Side-chain replacements in a minibinder directed at an HNH endonuclease

A tyrosine set among small, polar and aliphatic side chains marks the helical surface of the HNH endonuclease that serves here as the target for a 68-residue minibinder. All structures and binding effects described are computational estimates, which experiments would have to confirm.

Target sequence: MQTFLPYRSFVYSARVLDRQRLGKQRVETMQIMTALVEGTGWIHHPVTKMWRGYENSLMSYQYAICGEWVRRGYVDNVCLDKTLALFQSLPRNRRQPQDPHWLGKKKVHSSHRRNLLRKDPEWYGQFNWPEAPSTEPDYFYPQPLEI

Starting binder: MKYEEIIRDLEENPESEENLAYPYFMALVEYLDAGDKEGARNVFERVKKSGVATEEDIKRMERTLRSR

Here is the predicted structure of the unmutated complex.
């Protein structure tokens, strides 16, 4: 489980995902928001922990992911609307815009590019990324801020 | 209004690749939460002109505007 971000930009990241990963990302992002809001399911997963406190940014990410899915001609009946309802149930102080502290860090986005190149070298090879594919699953999860 | 400021900045930079429907939706919600239906309708017209919203984004905003 990952929130794939080969780039800092959510829109650009969504635009380069292969169809299968883009489709699955809608469901996984909804599940991460469910865990953050309801405290159930994947609450201990590293991907959930890295978005804790950044629910507004995760909602924006889901908009970009689901928006790209629909832009490609597919249907999103459920994932965006369910994620949005979960997010809007939060108190206002948890809905404030704040970029994750890890967003834009080379190590984060480079690790995601290497993992994508490993998963589908034919599709991701077209983007002229400088990284070599990772030789094994490379799920780098930035540490959450303490306190 | 935080998202009103954000969408004004986006409108001043229409070539930005960060233009998407999310800030417009959140601005619309901010106006509705404040009881300002005219402001919310204004945001709805602006997103339609922006070209960043999908048909589903427009439907979602319309339902929200109609329901509140």
């Amino acid at each position: 489980m990952q929130t794939f971000l080969p780039y800092r930009s959510f829109v650009y990241s969504a635009r380069v995902l292969d169809r299968q990963r883009l489709g699955k990302q809608r469901v996984e992002t909804m599940q991460i928001m469910t865990a953050l809001v309801e405290g159930t399911g994947w609450i201990h997963h590293p991907v959930t922990k890295m978005w804790r406190g950044y629910e507004n940014s995760l909602m924006s990410y889901q908009y970009a992911i689901c928006g790209e899915w629909v832009r490609r001609g597919y249907v999103d009946n459920v994932c965006l609307d369910k994620t949005l309802a979960l997010f809007q149930s939060l108190p206002r102080n948890r809905r404030q815009p704040q970029d994750p502290h890890w967003l834009g860090k080379k190590k984060v986005h480079s690790s995601h590019r290497r993992n994508l190149l490993r998963k589908d070298p034919e599709w991701y090879g077209q983007f002229n990324w400088p990284e070599a594919p990772s030789t094994e699953p490379d799920y780098f999860y930035p540490q959450p801020l303490e306190i | 209004m935080k998202y009103e400021e954000i969408i004004r900045d986006l409108e001043e930079n229409p070539e930005s690749e960060e233009n998407l429907a999310y800030p417009y939706f959140m601005a619309l919600v901010e106006y509705l939460d404040a009881g300002d239906k005219e402001g919310a309708r204004n945001v709805f017209e602006r997103v339609k002109k922006s070209g960043v919203a999908t048909e589903e984004d427009i439907k979602r905003m319309e339902r929200t505007l109609r329901s509140r």

The tyrosine is target Y63. In the starting model, binder Y22 lies against it, while F25 and M26, also on binder helix 2, meet target L84 and F87. Binder helix 1 reaches target P97, and R60 and R63 of binder helix 4 form salt bridges with target D81. Every replacement is made in the working design, meaning the best binder so far, and each mutant is compared with it.

1. With E56→F, computed binding goes up sharply. The glutamate, on binder helix 4, only grazes target V70, whereas the phenylalanine settles against target Y63, C66, G67, V70 and L80. This largely nonpolar patch probably suits an aromatic ring better than a carboxylate, which is costly to strip of water. The binder also shifts, bringing its F25 against target Y63. The mutant becomes the working design.

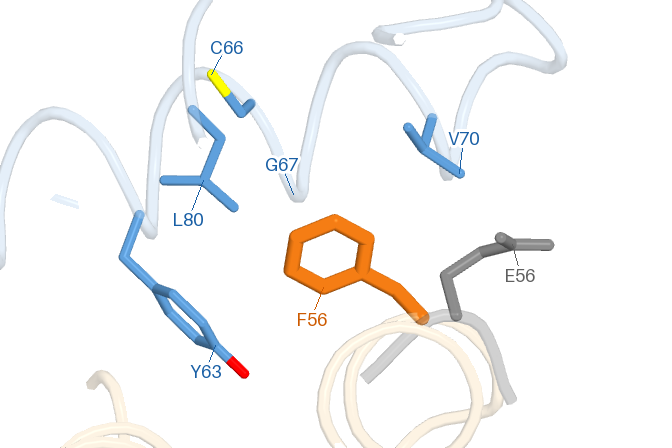
E56→F beside target Y63, C66, G67, V70 and L80, with the earlier binder overlaid on the new pose, the old side chain gray, the new one orange and target residues blue. The close-ups each come from a single predicted structure, whose polar contacts are dashed; the text goes by what most predictions agree on, which may be fewer bonds.

2. The pair I6→V and M26→E is predicted to be severely damaging. Binder I6, on helix 1, rests on target P97, and binder M26 on target L84 and F87, but the mutant cannot be placed reliably on the target. A charge facing hydrophobic residues is a plausible cause, although its effect cannot be separated from that of the shorter valine.

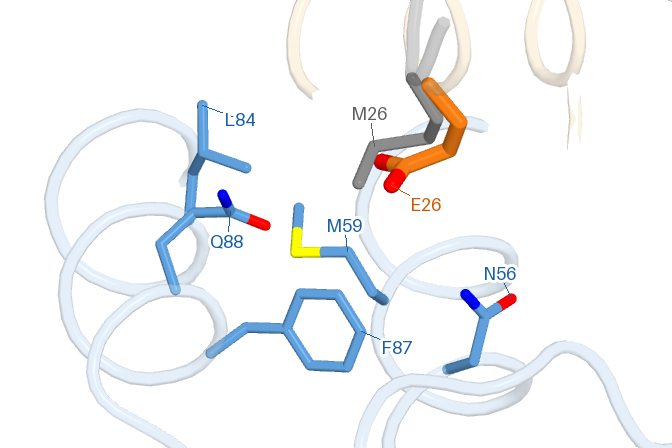
M26→E, overlaid on the earlier pose, near target N56, M59, L84, F87 and Q88.

3. The replacement V29→L on helix 2 is predicted to be advantageous. Valine sits against target Q88, while the longer leucine only brushes target L84 and Q88. Elsewhere, binder D57 gains contact with target Y63, and binder M26 loosens from target L84 and F87. These mixed changes do not readily explain the gain. The leucine is carried forward.

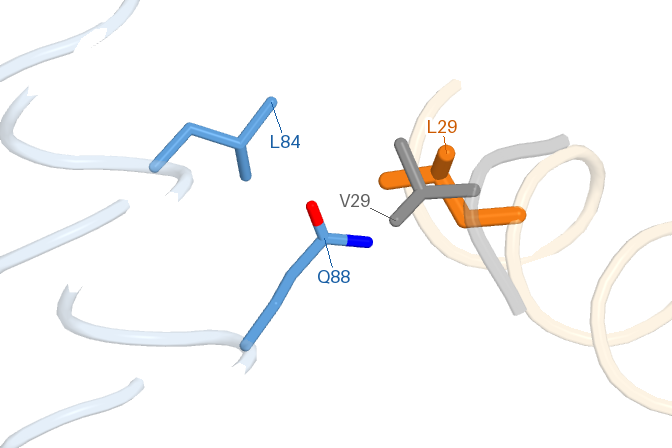
V29→L beside target L84 and Q88.

4. Computed binding holds steady with Y22→Q. The tyrosine hydrogen-bonds to the side chain and backbone of target N56 and lies against target M59, S60 and Y63. In a shifted pose, glutamine bonds instead to the side chain and backbone of target S60 and touches target V11 and Y63, while binder K2 gains a salt bridge to target D99. The exchange appears roughly even, and the working design keeps its tyrosine.

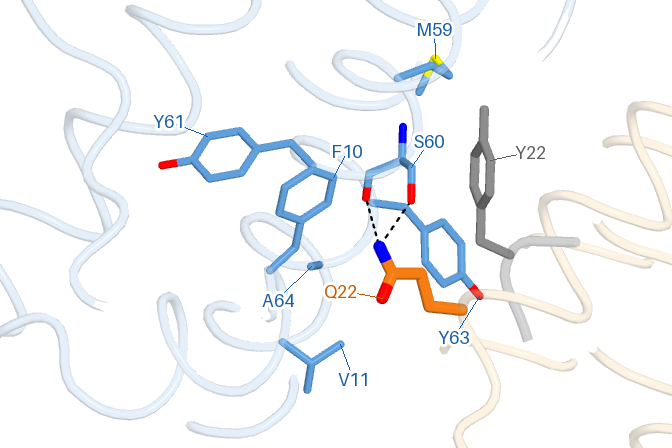
Y22→Q among target residues including V11, M59, S60 and Y63.

5. The loop replacement E17→S is predicted to be tolerated. Neither glutamate nor serine holds a persistent contact with the target, so removing the charge presumably costs little in this pose. The working design is unchanged.

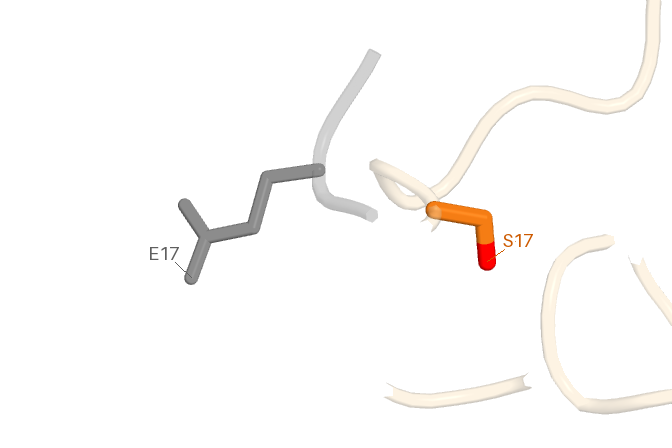
E17→S, with the earlier binder overlaid on the new pose and no target residue near enough to draw.

6. In the same loop, N19→E leaves computed binding about where it is. Asparagine hydrogen-bonds to the side chain and backbone of target S60, whereas glutamate bonds to the backbone of target F10. One polar attachment seems to stand in for the other, and the replacement is not retained.

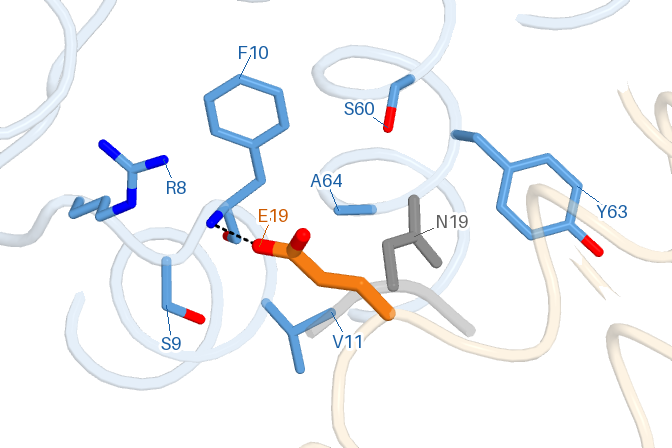
N19→E near target residues including S9, F10, V11 and S60.

7. When E17→Q and F25→M are combined, computed binding goes down. The glutamine adds a hydrogen bond to target Y12, but the methionine reaches only target Y63, where phenylalanine spans target Y63 and L84. Binder F56 also loses contact with target Y63 and C66. The lost packing may outweigh the new bond, although this mutant alone cannot assign the cost to either replacement.

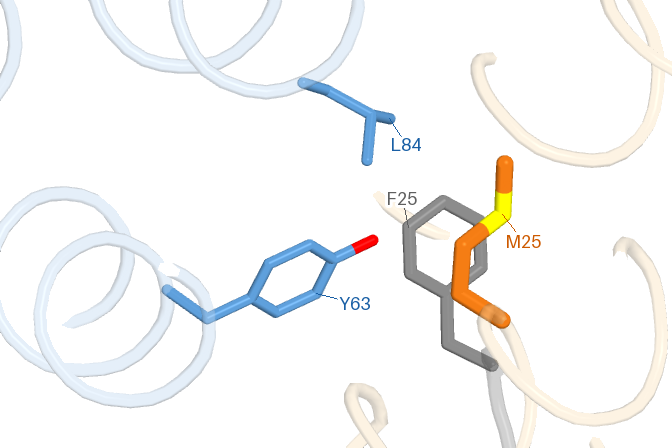
F25→M beside target Y63 and L84.

8. Y22→R is predicted to be damaging. As the pose shifts, arginine hydrogen-bonds to target S60 and lies against target Y63 and A64, giving up the tyrosine's bonds to target N56. Glutamine gives up those bonds without penalty, so their loss is an insufficient explanation. More likely, a long, charged side chain fits this uncharged patch poorly.

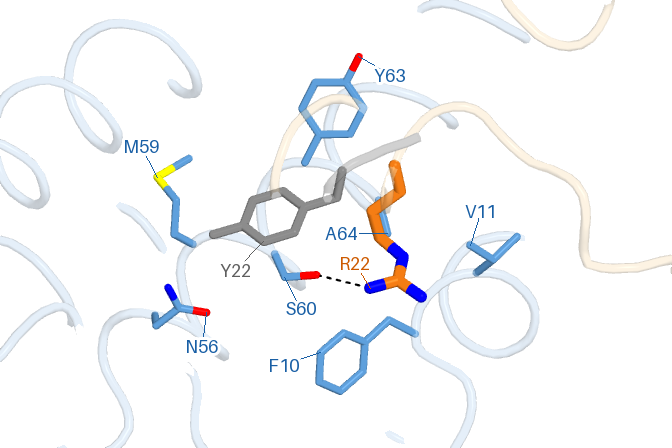
Y22→R among target residues including N56, S60, Y63 and A64.

9. With D57→G on helix 4, computed binding goes down steeply. Aspartate both hydrogen-bonds to target Y63 and rests against it, whereas glycine scarcely reaches it. Glycine also tends to destabilize helices, so the loss may reflect both the missing bond and a looser helix next to binder F56. The aspartate stays.

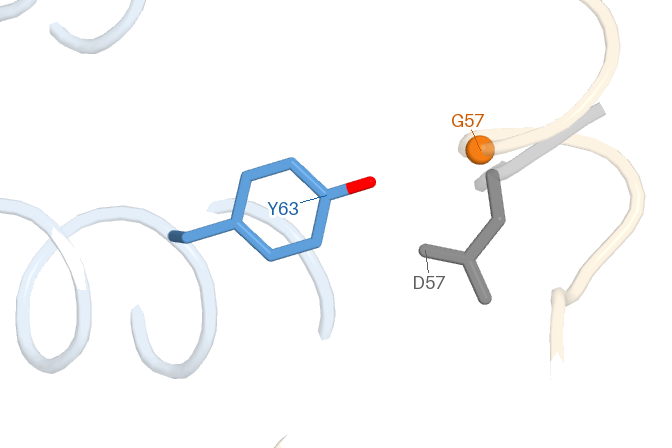
D57→G beside target Y63.

10. Computed binding goes down with M26→I. In the working design, methionine makes only glancing contact with target L84 and F87, and isoleucine keeps just the touch on L84. So small a change explains little, though a flexible, unbranched side chain may fit this helical position better than a β-branched one.

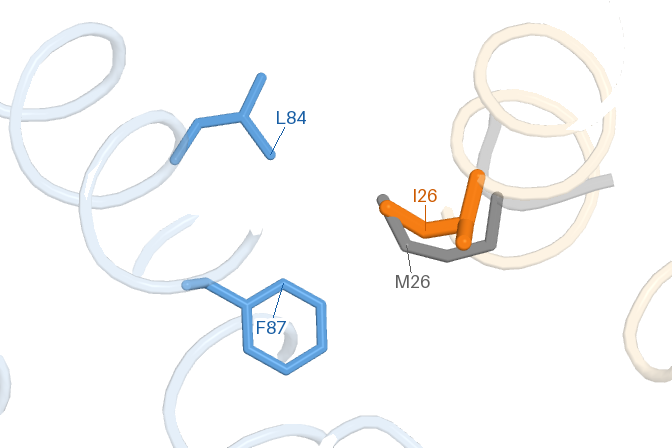
M26→I beside target L84 and F87.

11. E17→Y makes no appreciable difference to computed binding. Like the glutamate it replaces, tyrosine finds no lasting partner on the target. Together with the serine mutant, this suggests that side-chain size matters little here in the current pose. The glutamate is kept.

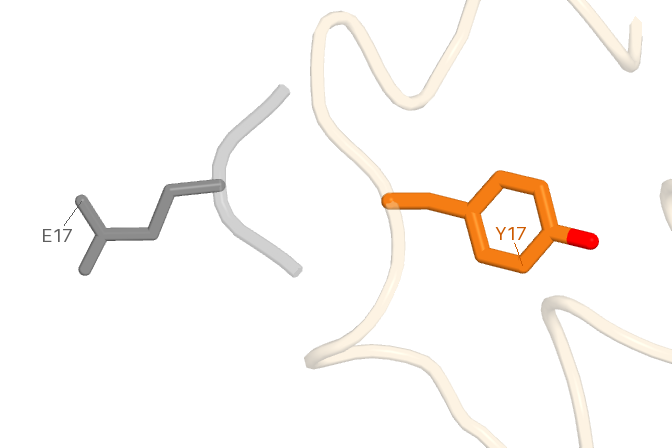
E17→Y, with the earlier binder overlaid on the new pose and no target residue within drawing range.

12. Together, L20→T and Y22→Q are predicted to be advantageous. The loop leucine has no stable target contact, while threonine lightly touches target V11 and R15. Glutamine again trades bonds to target N56 for bonds to S60, and lies against target Y63 and A64. The pose shifts, so that binder K2 and E17 form salt bridges with target D99 and R15, respectively, and binder E18 meets target Y12, although binder F56 leaves target Y63 and C66. Since Y22→Q alone is neutral, the threonine seems to contribute, perhaps by helping the loop settle, but whether it needs the glutamine is untested. Both enter the working design.

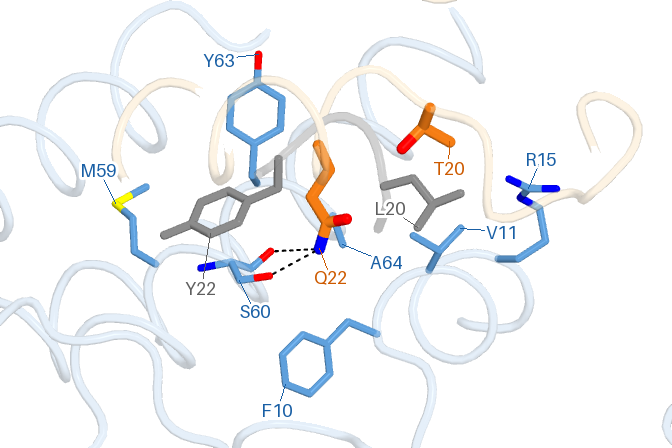
L20→T and Y22→Q near target residues including V11, R15, S60, Y63 and A64.

13. With E18→T and M26→G, computed binding goes down greatly. In the working design, binder E18 hydrogen-bonds to target S9 and leans on target Y12, while binder M26 now rests on target M59 and S60. The mutant yields no dependable pose. Shortening both side chains could remove these contacts, and glycine could weaken helix 2, but the share of each replacement is unknown.

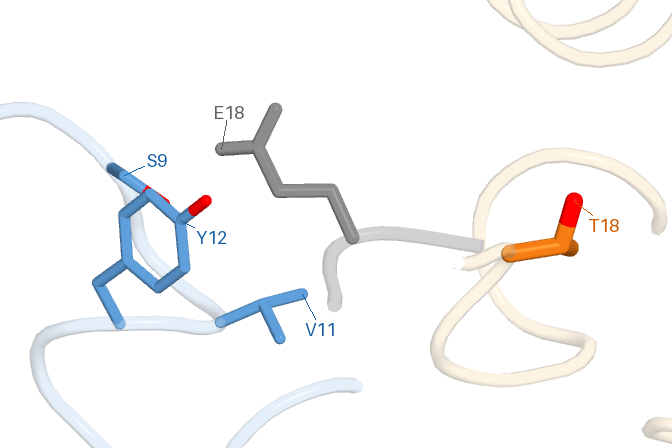
E18→T, overlaid on the earlier pose, near target S9, V11 and Y12.

14. At the binder's amino terminus, M1→L is predicted to be tolerated. Neither side chain engages the target consistently. Some contacts change elsewhere, with binder F56 gaining target V70 and D76 and binder R60 losing target Y63, L80 and L84, but they bring no evident net benefit. The methionine remains.

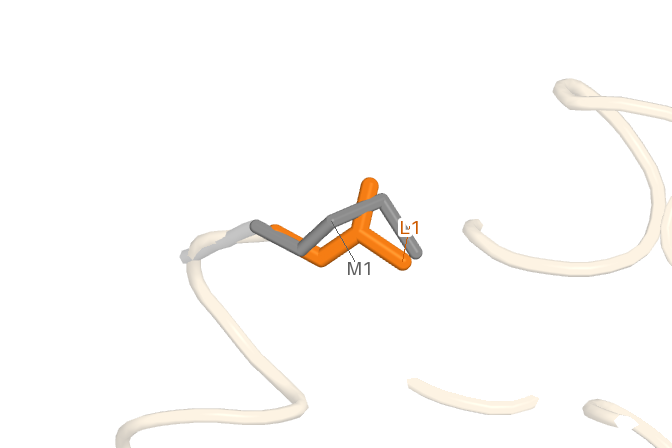
M1→L, with no target residue close enough to be shown.

15. On its own, F25→M leaves computed binding essentially unchanged. This time methionine reaches both target Y63 and L84, as phenylalanine does, which suggests that covering them matters more than aromaticity. Because the working design has changed since mutant 7, the result does not prove E17→Q responsible for that loss. Phenylalanine is retained.

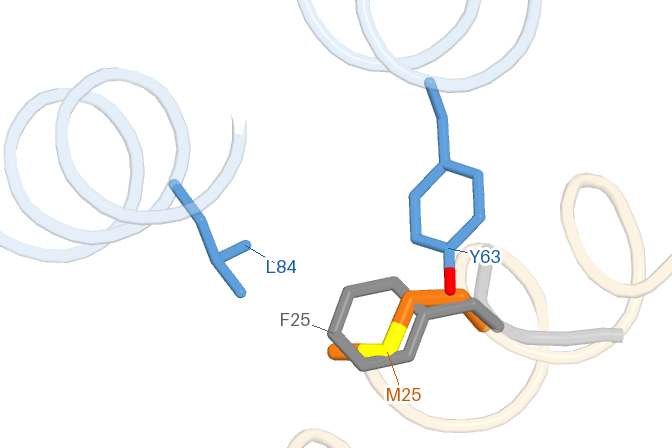
F25→M alongside target Y63 and L84.

16. The loop replacement T20→W is predicted to be damaging. Where threonine skims target V11 and R15, tryptophan presses against target V11 and Y12. However, binder E17 loses its contact with target Y12 and its salt bridge to target R15, and binder Y3 loses its hydrogen bond to target N56. The bulky ring probably displaces interactions worth more than its own, and it is not adopted.

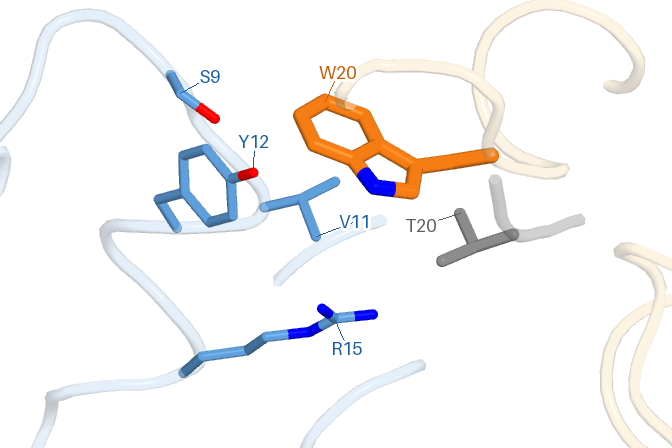
T20→W near target S9, V11, Y12 and R15.

The best design overall is mutant 12, which carries L20→T, Y22→Q, V29→L and E56→F. Its computed binding is far above that of the starting binder, and its interface is modelled with confidence.

Final binder: MKYEEIIRDLEENPESEENTAQPYFMALLEYLDAGDKEGARNVFERVKKSGVATEFDIKRMERTLRSR

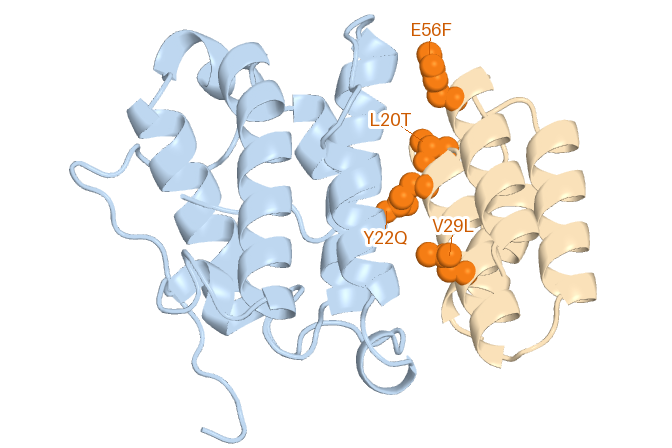
The whole final complex, with the target pale blue, the binder pale orange and the side chains that differ from the start as orange spheres.

The predictions favor a binder that surrounds target Y63 with both packing and hydrogen bonds. Binder position 57 is best kept as aspartate, which bonds to the tyrosine, and position 25 as a nonpolar residue long enough to span target Y63 and L84. Position 22 suits a neutral hydrogen-bonding side chain, tyrosine or glutamine, and methionine is the preferred residue among those tried at 26. Phenylalanine is strongly favored over glutamate at 56, and leucine is favored over valine at 29, although neither is a steady contact in the final model.

Around this center, the favored design uses mainly polar attachments. Binder R60 and R63 pair with target D81, binder K2 with target D99, and binder D33 with target R95, though none of these positions is tested by replacement. Glutamates at binder 17 and 18 engage target S9, Y12 and R15 when a small threonine at 20 accompanies glutamine at 22. The predictions disfavor glycine at binder 57, arginine at 22, tryptophan at 20 and isoleucine at 26. Glutamate and glycine at 26 are also suspect, though only on the evidence of double mutants.